Reshaping a nanobody against a DUF1491 protein

The starting design is a 117-residue nanobody set against a DUF1491 domain-containing protein from Alphaproteobacteria. All structures and binding outcomes here are computed, with no experiment behind them.

Target sequence: MLHELKTEIWVGALIARAQIAGASAYVVKKGDLDVGSVIVKTASLNCPAELLVPSRNMSGDVIFVRFEPNQRLDGSVERSREFAIDQYIQKRIAQDRDLWVVEIEDKHGRNFLIEPVE

Starting nanobody: QVQLAESGGGLVQPGGSLRLSCSASGGTYPIDLMGWYRQAPGKQRELVASIIVVMGVTTNYADSVKGRFTISRDNVEKRVYLEMNNLKPEDTAVYYCNAEVRPKDYWGQGTQVTVSS

Predicted complex (target, then binder):
């Protein structure tokens, strides 16, 4: 699991799982090799963008949580879901020098995480 | 919901020191990130310092405050502190506490810091 492996190894395993399944996966930002946190963006032409962020459950265990942006679409100037996700990513990059950002493009919108997603 | 309350702002002379405090209440999940932002009149809100505690502890500082400001936390009481030393007039701003829980953001009401001779 993420906290049991060096981050570089964990990221390599994630990318390999995605590629074996026929998805595209790559590192957008490299972080600390050993202890960096990882956020995972999924996007494709046919699936809405999603962002999976490491967090802790009520017991303190590390899990992934789906990011829920605050936005809407109407006839006015609006921010898209993906734009809101990308803005959050930039905020986290500024706050966390050790952060990795991985992007996965899969026609079915899969994230390929083996950790719990809530 | 998580509620944040700042304290410790005020008026201080250049070269002085202040300690800001932010307490978090409510909510049942651990707080993953806490930090301080500031906003001077007519300027955009900017990051001052952050502390992230998901897997380990990571701190980060804006270049303009490195070596002068220190962020710290008291996990038992869900508090974060900003120790501000060698204050300069350009540090004058409203300082806002920020917390992130299950990537949802929460903000305090802000506390005014004024550095003036």
């Amino acid at each position: 699991m993420l906290h049991e492996l060096k981050t570089e190894i964990w990221v390599g395993a994630l990318i390999a799982r995605a590629q074996i399944a026929g998805a595209s996966a790559y590192v957008v930002k490299k972080g600390d090799l050993d202890v960096g946190s990882v956020i995972v963006k999924t996007a494709s032409l046919n699936c809405p963008a999603e962002l999976l962020v490491p967090s802790r459950n009520m017991s303190g265990d590390v899990i992934f949580v789906r990011f829920e942006p605050n936005q809407r679409l109407d006839g006015s100037v609006e921010r898209s879901r993906e734009f809101a996700i990308d803005q959050y990513i930039q905020k986290r990059i500024a706050q966390d020098r050790d952060l990795w950002v991985v992007e996965i493009e899969d026609k079915h919108g899969r994230n390929f995480l083996i950790e719990p997603v809530e | 919901q998580v509620q944040l309350a700042e304290s410790g702002g005020g008026l201080v002379q250049p070269g002085g020191s202040l300690r800001l405090s932010c307490s978090a209440s409510g909510g049942t999940y651990p707080i993953d990130l806490m930090g301080w932002y500031r906003q001077a009149p007519g300027k955009q809100r900017e990051l001052v310092a952050s502390i992230i505690v998901v897997m380990g502890v990571t701190t980060n500082y804006a270049d303009s405050v490195k070596g002068r400001f220190t962020i710290s936390r008291d996990n038992v009481e869900k508090r974060v502190y900003l120790e501000m030393n060698n204050l300069k007039p350009e540090d004058t701003a409203v300082y806002y506490c920020n917390a992130e829980v299950r990537p949802k953001d929460y903000w305090g009401q802000g506390t005014q810091v004024t550095v003036s001779s």

Numbering runs sequentially along each chain, without an antibody scheme. The nanobody's CDR1 loop lies along target residues S55 to M58. CDR2 reaches from the target's N-terminus to its D98, CDR3 meets target Y88, K91, R92 and V65, and framework residues gather around target Q95.

Each round is compared with the working design, the best so far. Swapped positions always belong to the nanobody, and the residues they touch belong to the target.

Round 1 swaps D to E at position 32, M to L at 55 and T to N at 58. D32 binds S55 and R56, M55 rests on L2, H3 and S37, and T58 hydrogen-bonds to D98. Predicted affinity falls sharply. The model finds no reliable binding arrangement, so even conservative swaps can be costly together.

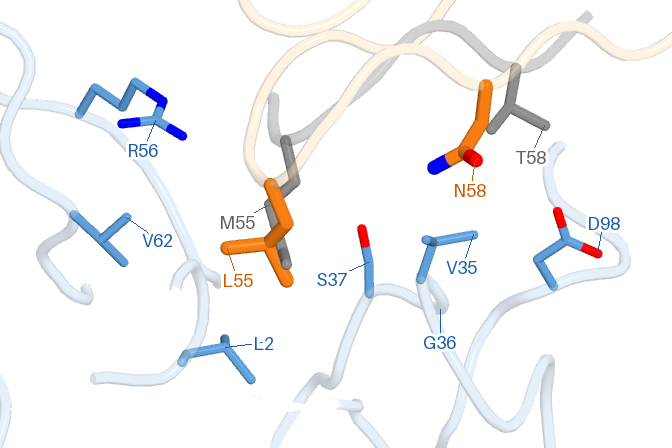
M to L at 55 and T to N at 58 near target L2, S37 and D98, with old side chains gray, new ones orange and target residues blue. These views use one predicted model apiece and draw its polar contacts as dashes; the text counts only contacts that most of the models share.

Round 2 tries Y to F at position 29, P to I at 30 and V to F at 54. Y29 touches N57 and M58, P30 touches R56, and V54 touches P54 and S55. Predicted affinity falls steeply. F54 reaches more of the target, but F29 loses its hold and the backbone hydrogen bond from nanobody I31 to R56 disappears, suggesting a displaced CDR1.

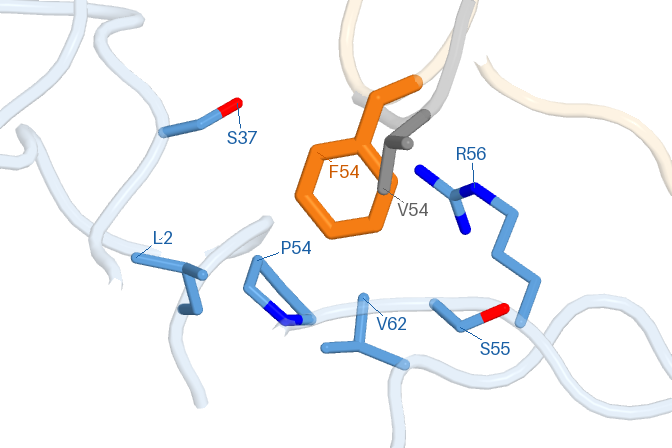
V to F at 54 beside target L2, P54 and R56.

Round 3 changes I to Q at position 31, T to Y at 58 and R to L at 102. These residues bond to R56, D98 and E118 respectively. The result is a large fall in predicted affinity. No dependable complex emerges, perhaps because three separate polar links are disturbed at once.

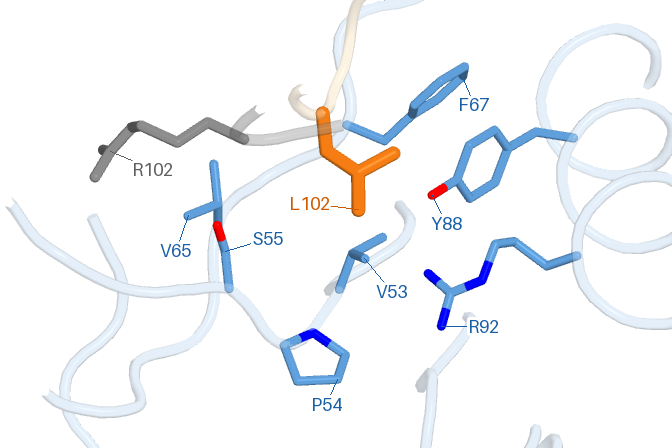
R to L at 102, overlaid on the earlier pose near target V65 and F67.

Round 4 swaps L to E at position 33, which touches Q95, and E to L at 100, which contacts Y88 and forms salt bridges with K91 and R92. Predicted affinity falls a long way. The placement becomes uncertain, and a new charge at 33 evidently does not make up for the combined losses.

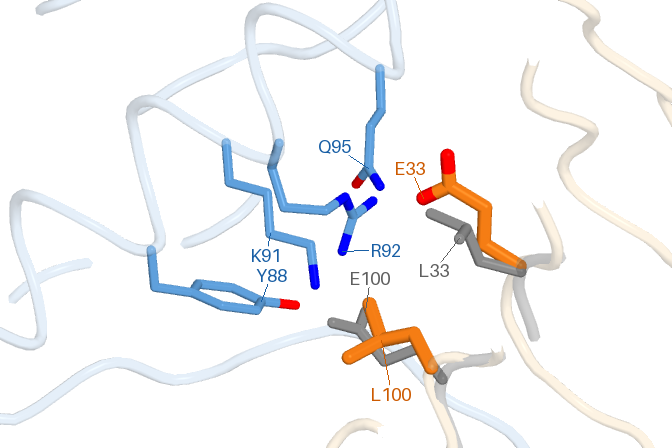
L to E at 33 and E to L at 100, overlaid on the earlier pose near target K91, R92 and Q95.

Round 5 makes T to M at position 28, Y to T at 29 and M to S at 55. T28 grazes M58, Y29 covers N57 and M58, and M55 meets L2, H3 and S37. Again predicted affinity falls sharply, with no trustworthy pose. Shrinking two large side chains may remove too much packing.

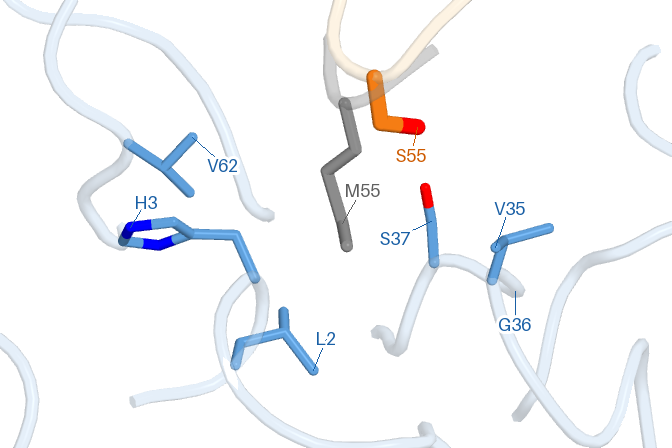
M to S at 55, overlaid on the earlier pose near target L2, H3 and S37.

Round 6 swaps I to R at position 52, M to W at 55 and P to A at 103. I52 lies against Q95 and D96, M55 against L2, H3 and S37, and P103 against V53, V65, F67 and Y88. Predicted affinity rises, and this becomes the working design. R52 forms a salt bridge with D96 and bonds to the V35 backbone. W55 reaches W10, V38, P54 and F64 and hydrogen-bonds to the G36 backbone. Filling this largely hydrophobic pocket and pairing a charge plausibly outweigh the reduced packing of A103, though no swap is tested alone.

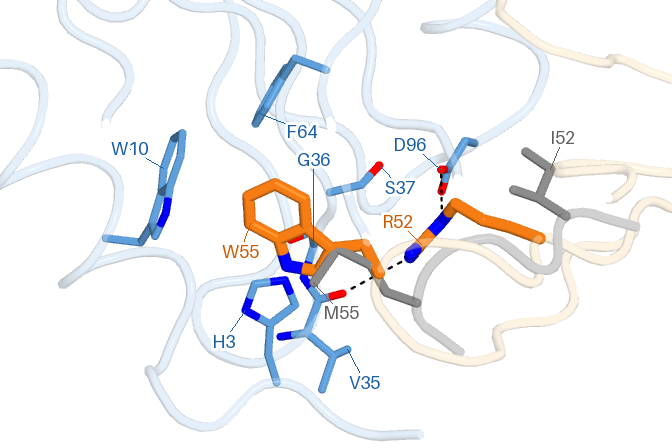
M to W at 55 and I to R at 52 among target W10, G36, F64 and D96.

Round 7 tries P to F at position 30, V to K at 54 and D to N at 105. P30 touches R56, V54 spans P54 to R56, and D105 pairs with K91. Predicted affinity falls heavily. F30 keeps R56 contact, but K54 hardly engages, N105 retains only a hydrogen bond, and nanobody I31 and D32 lose their bonds to R56. Lysine may be unwelcome so near that arginine.

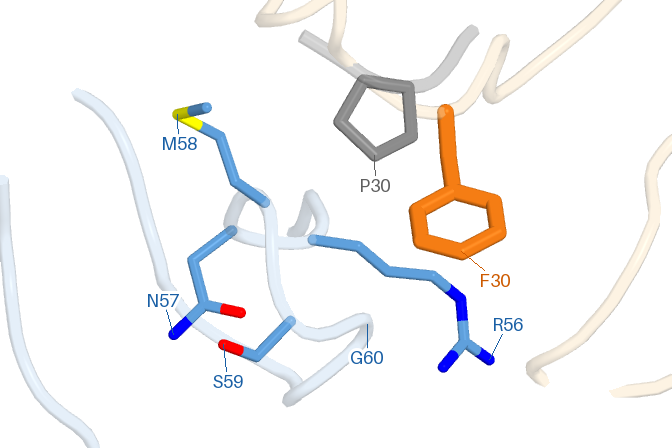
P to F at 30 beside target R56 and G60.

Round 8 changes Y to T at position 29, D to A at 32 and G to T at 56. Y29 and D32 hold the S55 to M58 stretch, while G56 brushes M1. A steep fall in predicted affinity follows. T56 gains V35, but CDR1 largely lets go, probably because the smaller residues supply neither the packing nor the charge.

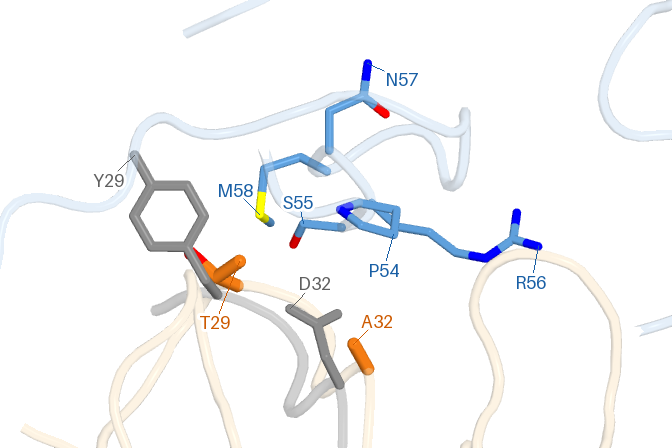
Y to T at 29 and D to A at 32 near target S55, R56 and M58.

Round 9 swaps V to I at position 53 and G to F at 56, which only skim R56 and M1 respectively. Predicted affinity holds about level, and the working design stays. F56 adds packing on H3 and V35, perhaps offset by the loss of a salt bridge from nanobody E77 to R56.

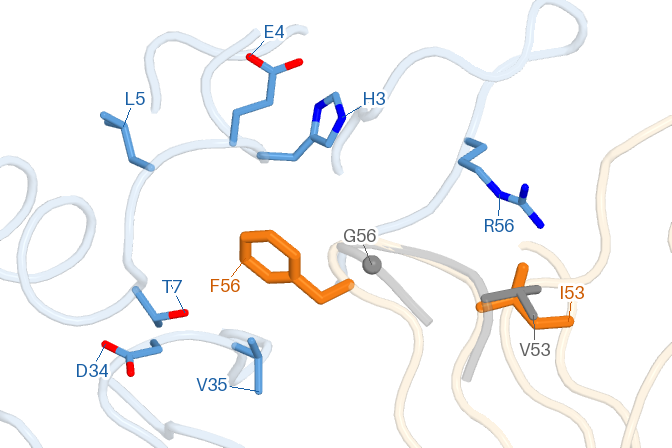
G to F at 56 and V to I at 53 near target H3, V35 and R56.

Round 10 makes L to V at position 33, now touching R92, and S to R at 50, which bonds to the Q95 backbone. Predicted affinity is essentially unchanged, so neither is kept. V33 loses contact, and R50 pairs with D96 but sits near the positive R92, so gains and losses may cancel.

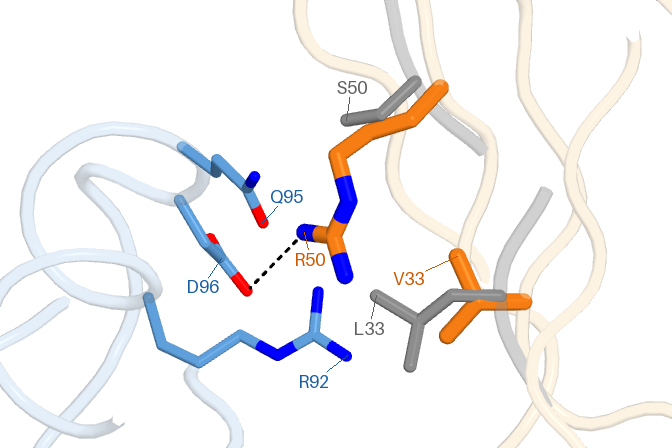
S to R at 50 and L to V at 33 beside target R92, Q95 and D96.

Round 11 swaps R to E at position 52 and R to H at 102, whose arginines pair with D96 and E118. Predicted affinity falls sharply. E52 attracts R92 but faces the negative D96, H102 trades E118 for S55, and CDR1 loses bonds to R56. The original charge pairings appear to suit this surface better.

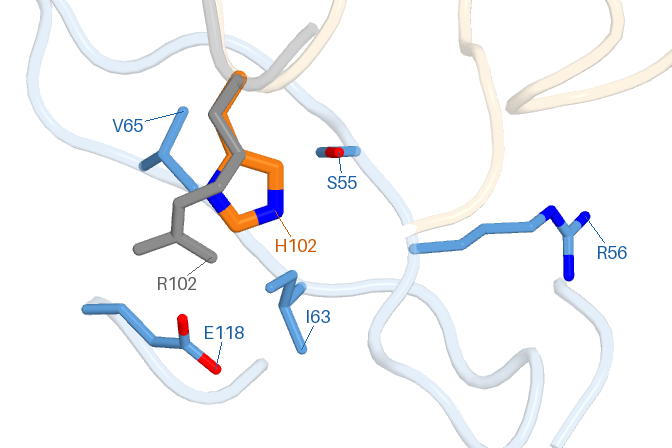
R to H at 102 near target S55, V65 and E118.

Round 12 tries W to Y at position 55, E to M at 100 and D to W at 105. W55 fills its pocket, E100 contacts Y88, and both acids pair with K91. Predicted affinity falls. M100 and W105 settle on R92, giving up both K91 salt bridges. Y55 misses W10, V38 and F64, suggesting that a single ring is too small.

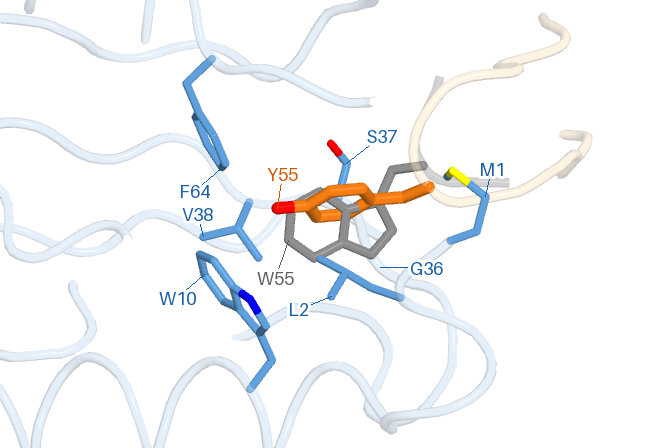
W to Y at 55 near target L2, W10 and F64.

Round 13 changes R to T at position 52, W to F at 55 and D to E at 105, residues engaged with D96, the W10 pocket and K91 respectively. Here too predicted affinity falls. E105 preserves its salt bridge, so likelier causes are T52 losing its hold on D96 and F55 stopping short of W10 and F64.

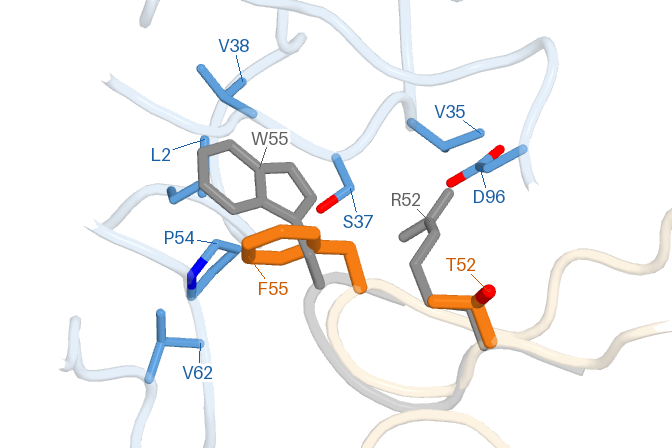
W to F at 55 and R to T at 52 near target S37, V38 and D96.

Round 14 swaps I to T at position 31, D to N at 32 and W to Y at 55. The first two bond to R56, and W55 reaches W10 and F64. The fall in predicted affinity is large. T31 and N32 scarcely meet the target and Y55 again sits shallowly, apparently weakening two anchors together.

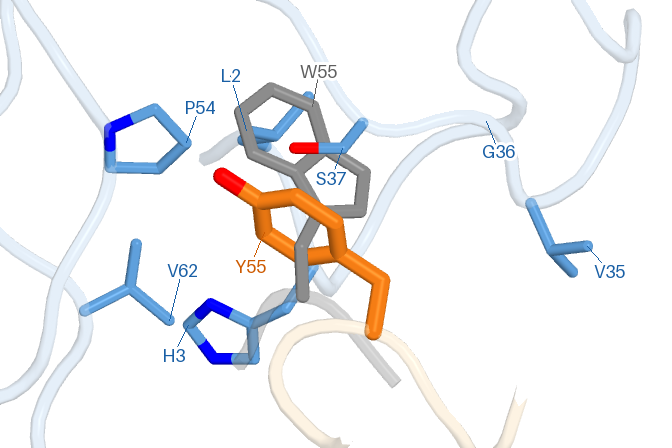
W to Y at 55 beside target L2, S37 and P54.

Round 15 makes V to E at position 57, which has no lasting contact, and E to Y at 100, which binds Y88 and K91. Predicted affinity rises, and both swaps carry forward. E57 stays clear of the target, while Y100 lies across Y88, R92 and Q95 and hydrogen-bonds to Q95. Packing may replace the salt bridge, though an indirect effect of E57 remains possible.

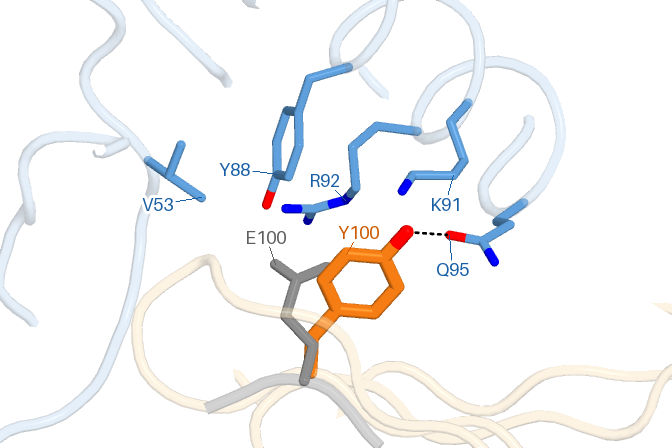
E to Y at 100 among target Y88, R92 and Q95.

Round 16 swaps V to I at position 53, G to F at 56 and Y to V at 100. V53 grazes R56, G56 has no stable partner, and Y100 covers Y88, R92 and Q95. Predicted affinity rises, giving a new working design. F56 rests on H3, E4 and V35, and V100 touches only R92. Nanobody W55 gains a hydrogen bond to T7, and D105 a salt bridge to R92. Since the first two swaps were neutral in round 9, valine may help by leaving room for its neighbors, or the pair may depend on context.

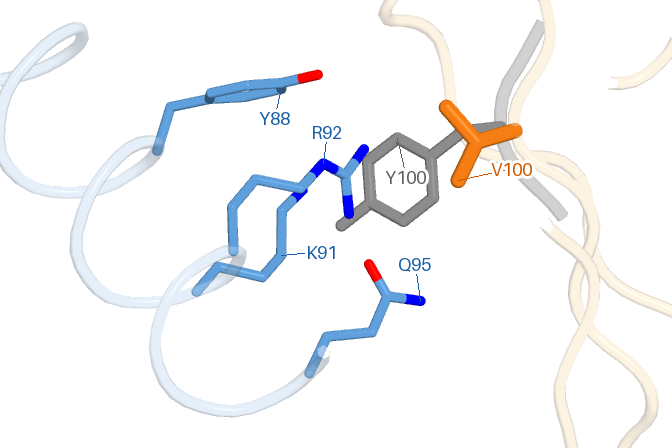
Y to V at 100 near target Y88, K91 and R92.

Round 17 tries V to L at position 54, which spans P54 to R56, and V to W at 100, which touches R92. Predicted affinity falls. L54 keeps the same partners and W100 adds Y88, K91 and Q95, yet nanobody D32 and W55 each lose a hydrogen bond. The extra bulk may shift the fit.

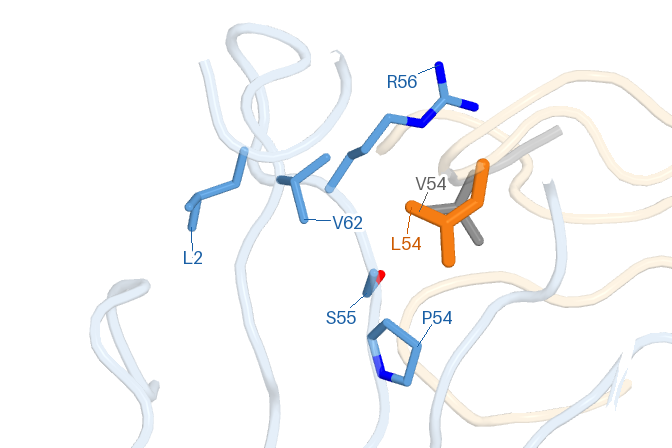
V to L at 54 beside target P54, S55 and R56.

Round 18 changes T to R at position 28, P to V at 30 and L to D at 33. T28 skims M58, P30 meets R56 and N57, and L33 meets Q95. There is a plain fall in predicted affinity. R28 and V30 reach M58, but nanobody Y29 loses it. D33 has no partner and nanobody S50 releases Q95, hinting that an acid fits poorly at 33.

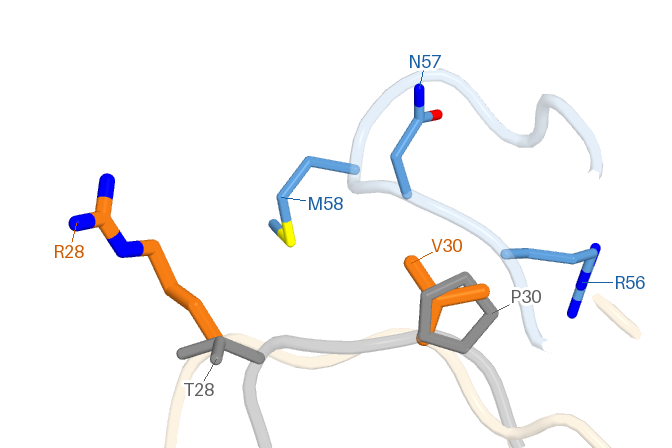
P to V at 30 and T to R at 28 near target R56, N57 and M58.

Round 19 swaps I to T at position 53, T to I at 58 and R to Y at 102. I53 brushes R56, T58 touches V35, and R102 rests on V65 and pairs with E118. Predicted affinity falls steeply. T53 bonds to R56, I58 keeps V35, and Y102 holds E118 through a hydrogen bond only. The lost salt bridge may contribute, but the contacts do not fully explain so large a fall.

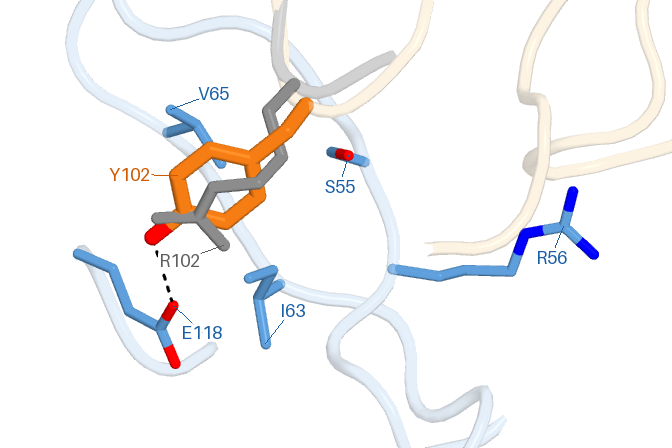
R to Y at 102 beside target V65 and E118.

The best design is the one from round 16, carrying R52, I53, W55, F56, E57, V100 and A103. Its predicted affinity is far above that of the start, and its interface is modelled with confidence.

Final nanobody: QVQLAESGGGLVQPGGSLRLSCSASGGTYPIDLMGWYRQAPGKQRELVASIRIVWFETTNYADSVKGRFTISRDNVEKRVYLEMNNLKPEDTAVYYCNAVVRAKDYWGQGTQVTVSS

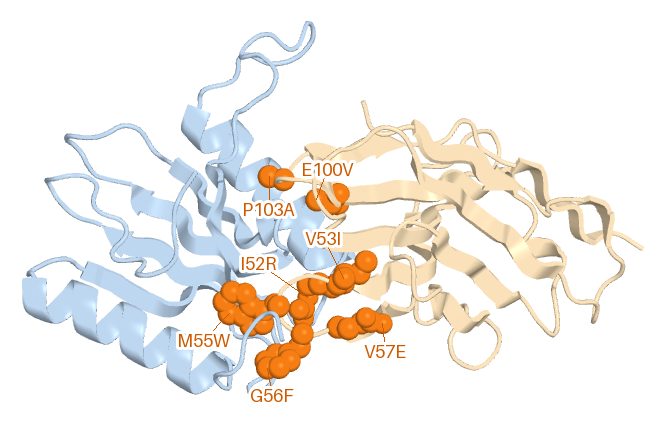
The final complex, with the target pale blue, the nanobody pale orange and the changed side chains as orange spheres.

The predictions favor tryptophan at nanobody position 55, reaching target W10, V38 and F64, and arginine at 52 facing target D96. They favor a CDR1 that keeps Y29, P30, I31 and D32 against the target's S55 to M58 stretch, with the aspartate paired to R56. In CDR3 they favor arginine at 102 for target E118, an acid at 105 for K91 and R92, and a compact valine at 100 in the final setting. Nanobody L33, Y37, L47 and S50 supply packing and hydrogen bonds around target Q95.

Because swaps come in groups, the warnings are inferences. The predictions argue against smaller side chains at 55, replacing the arginines at 52 and 102, an acid at 33, larger residues at 54, and any swap that adds local contact while loosening CDR1 from target R56.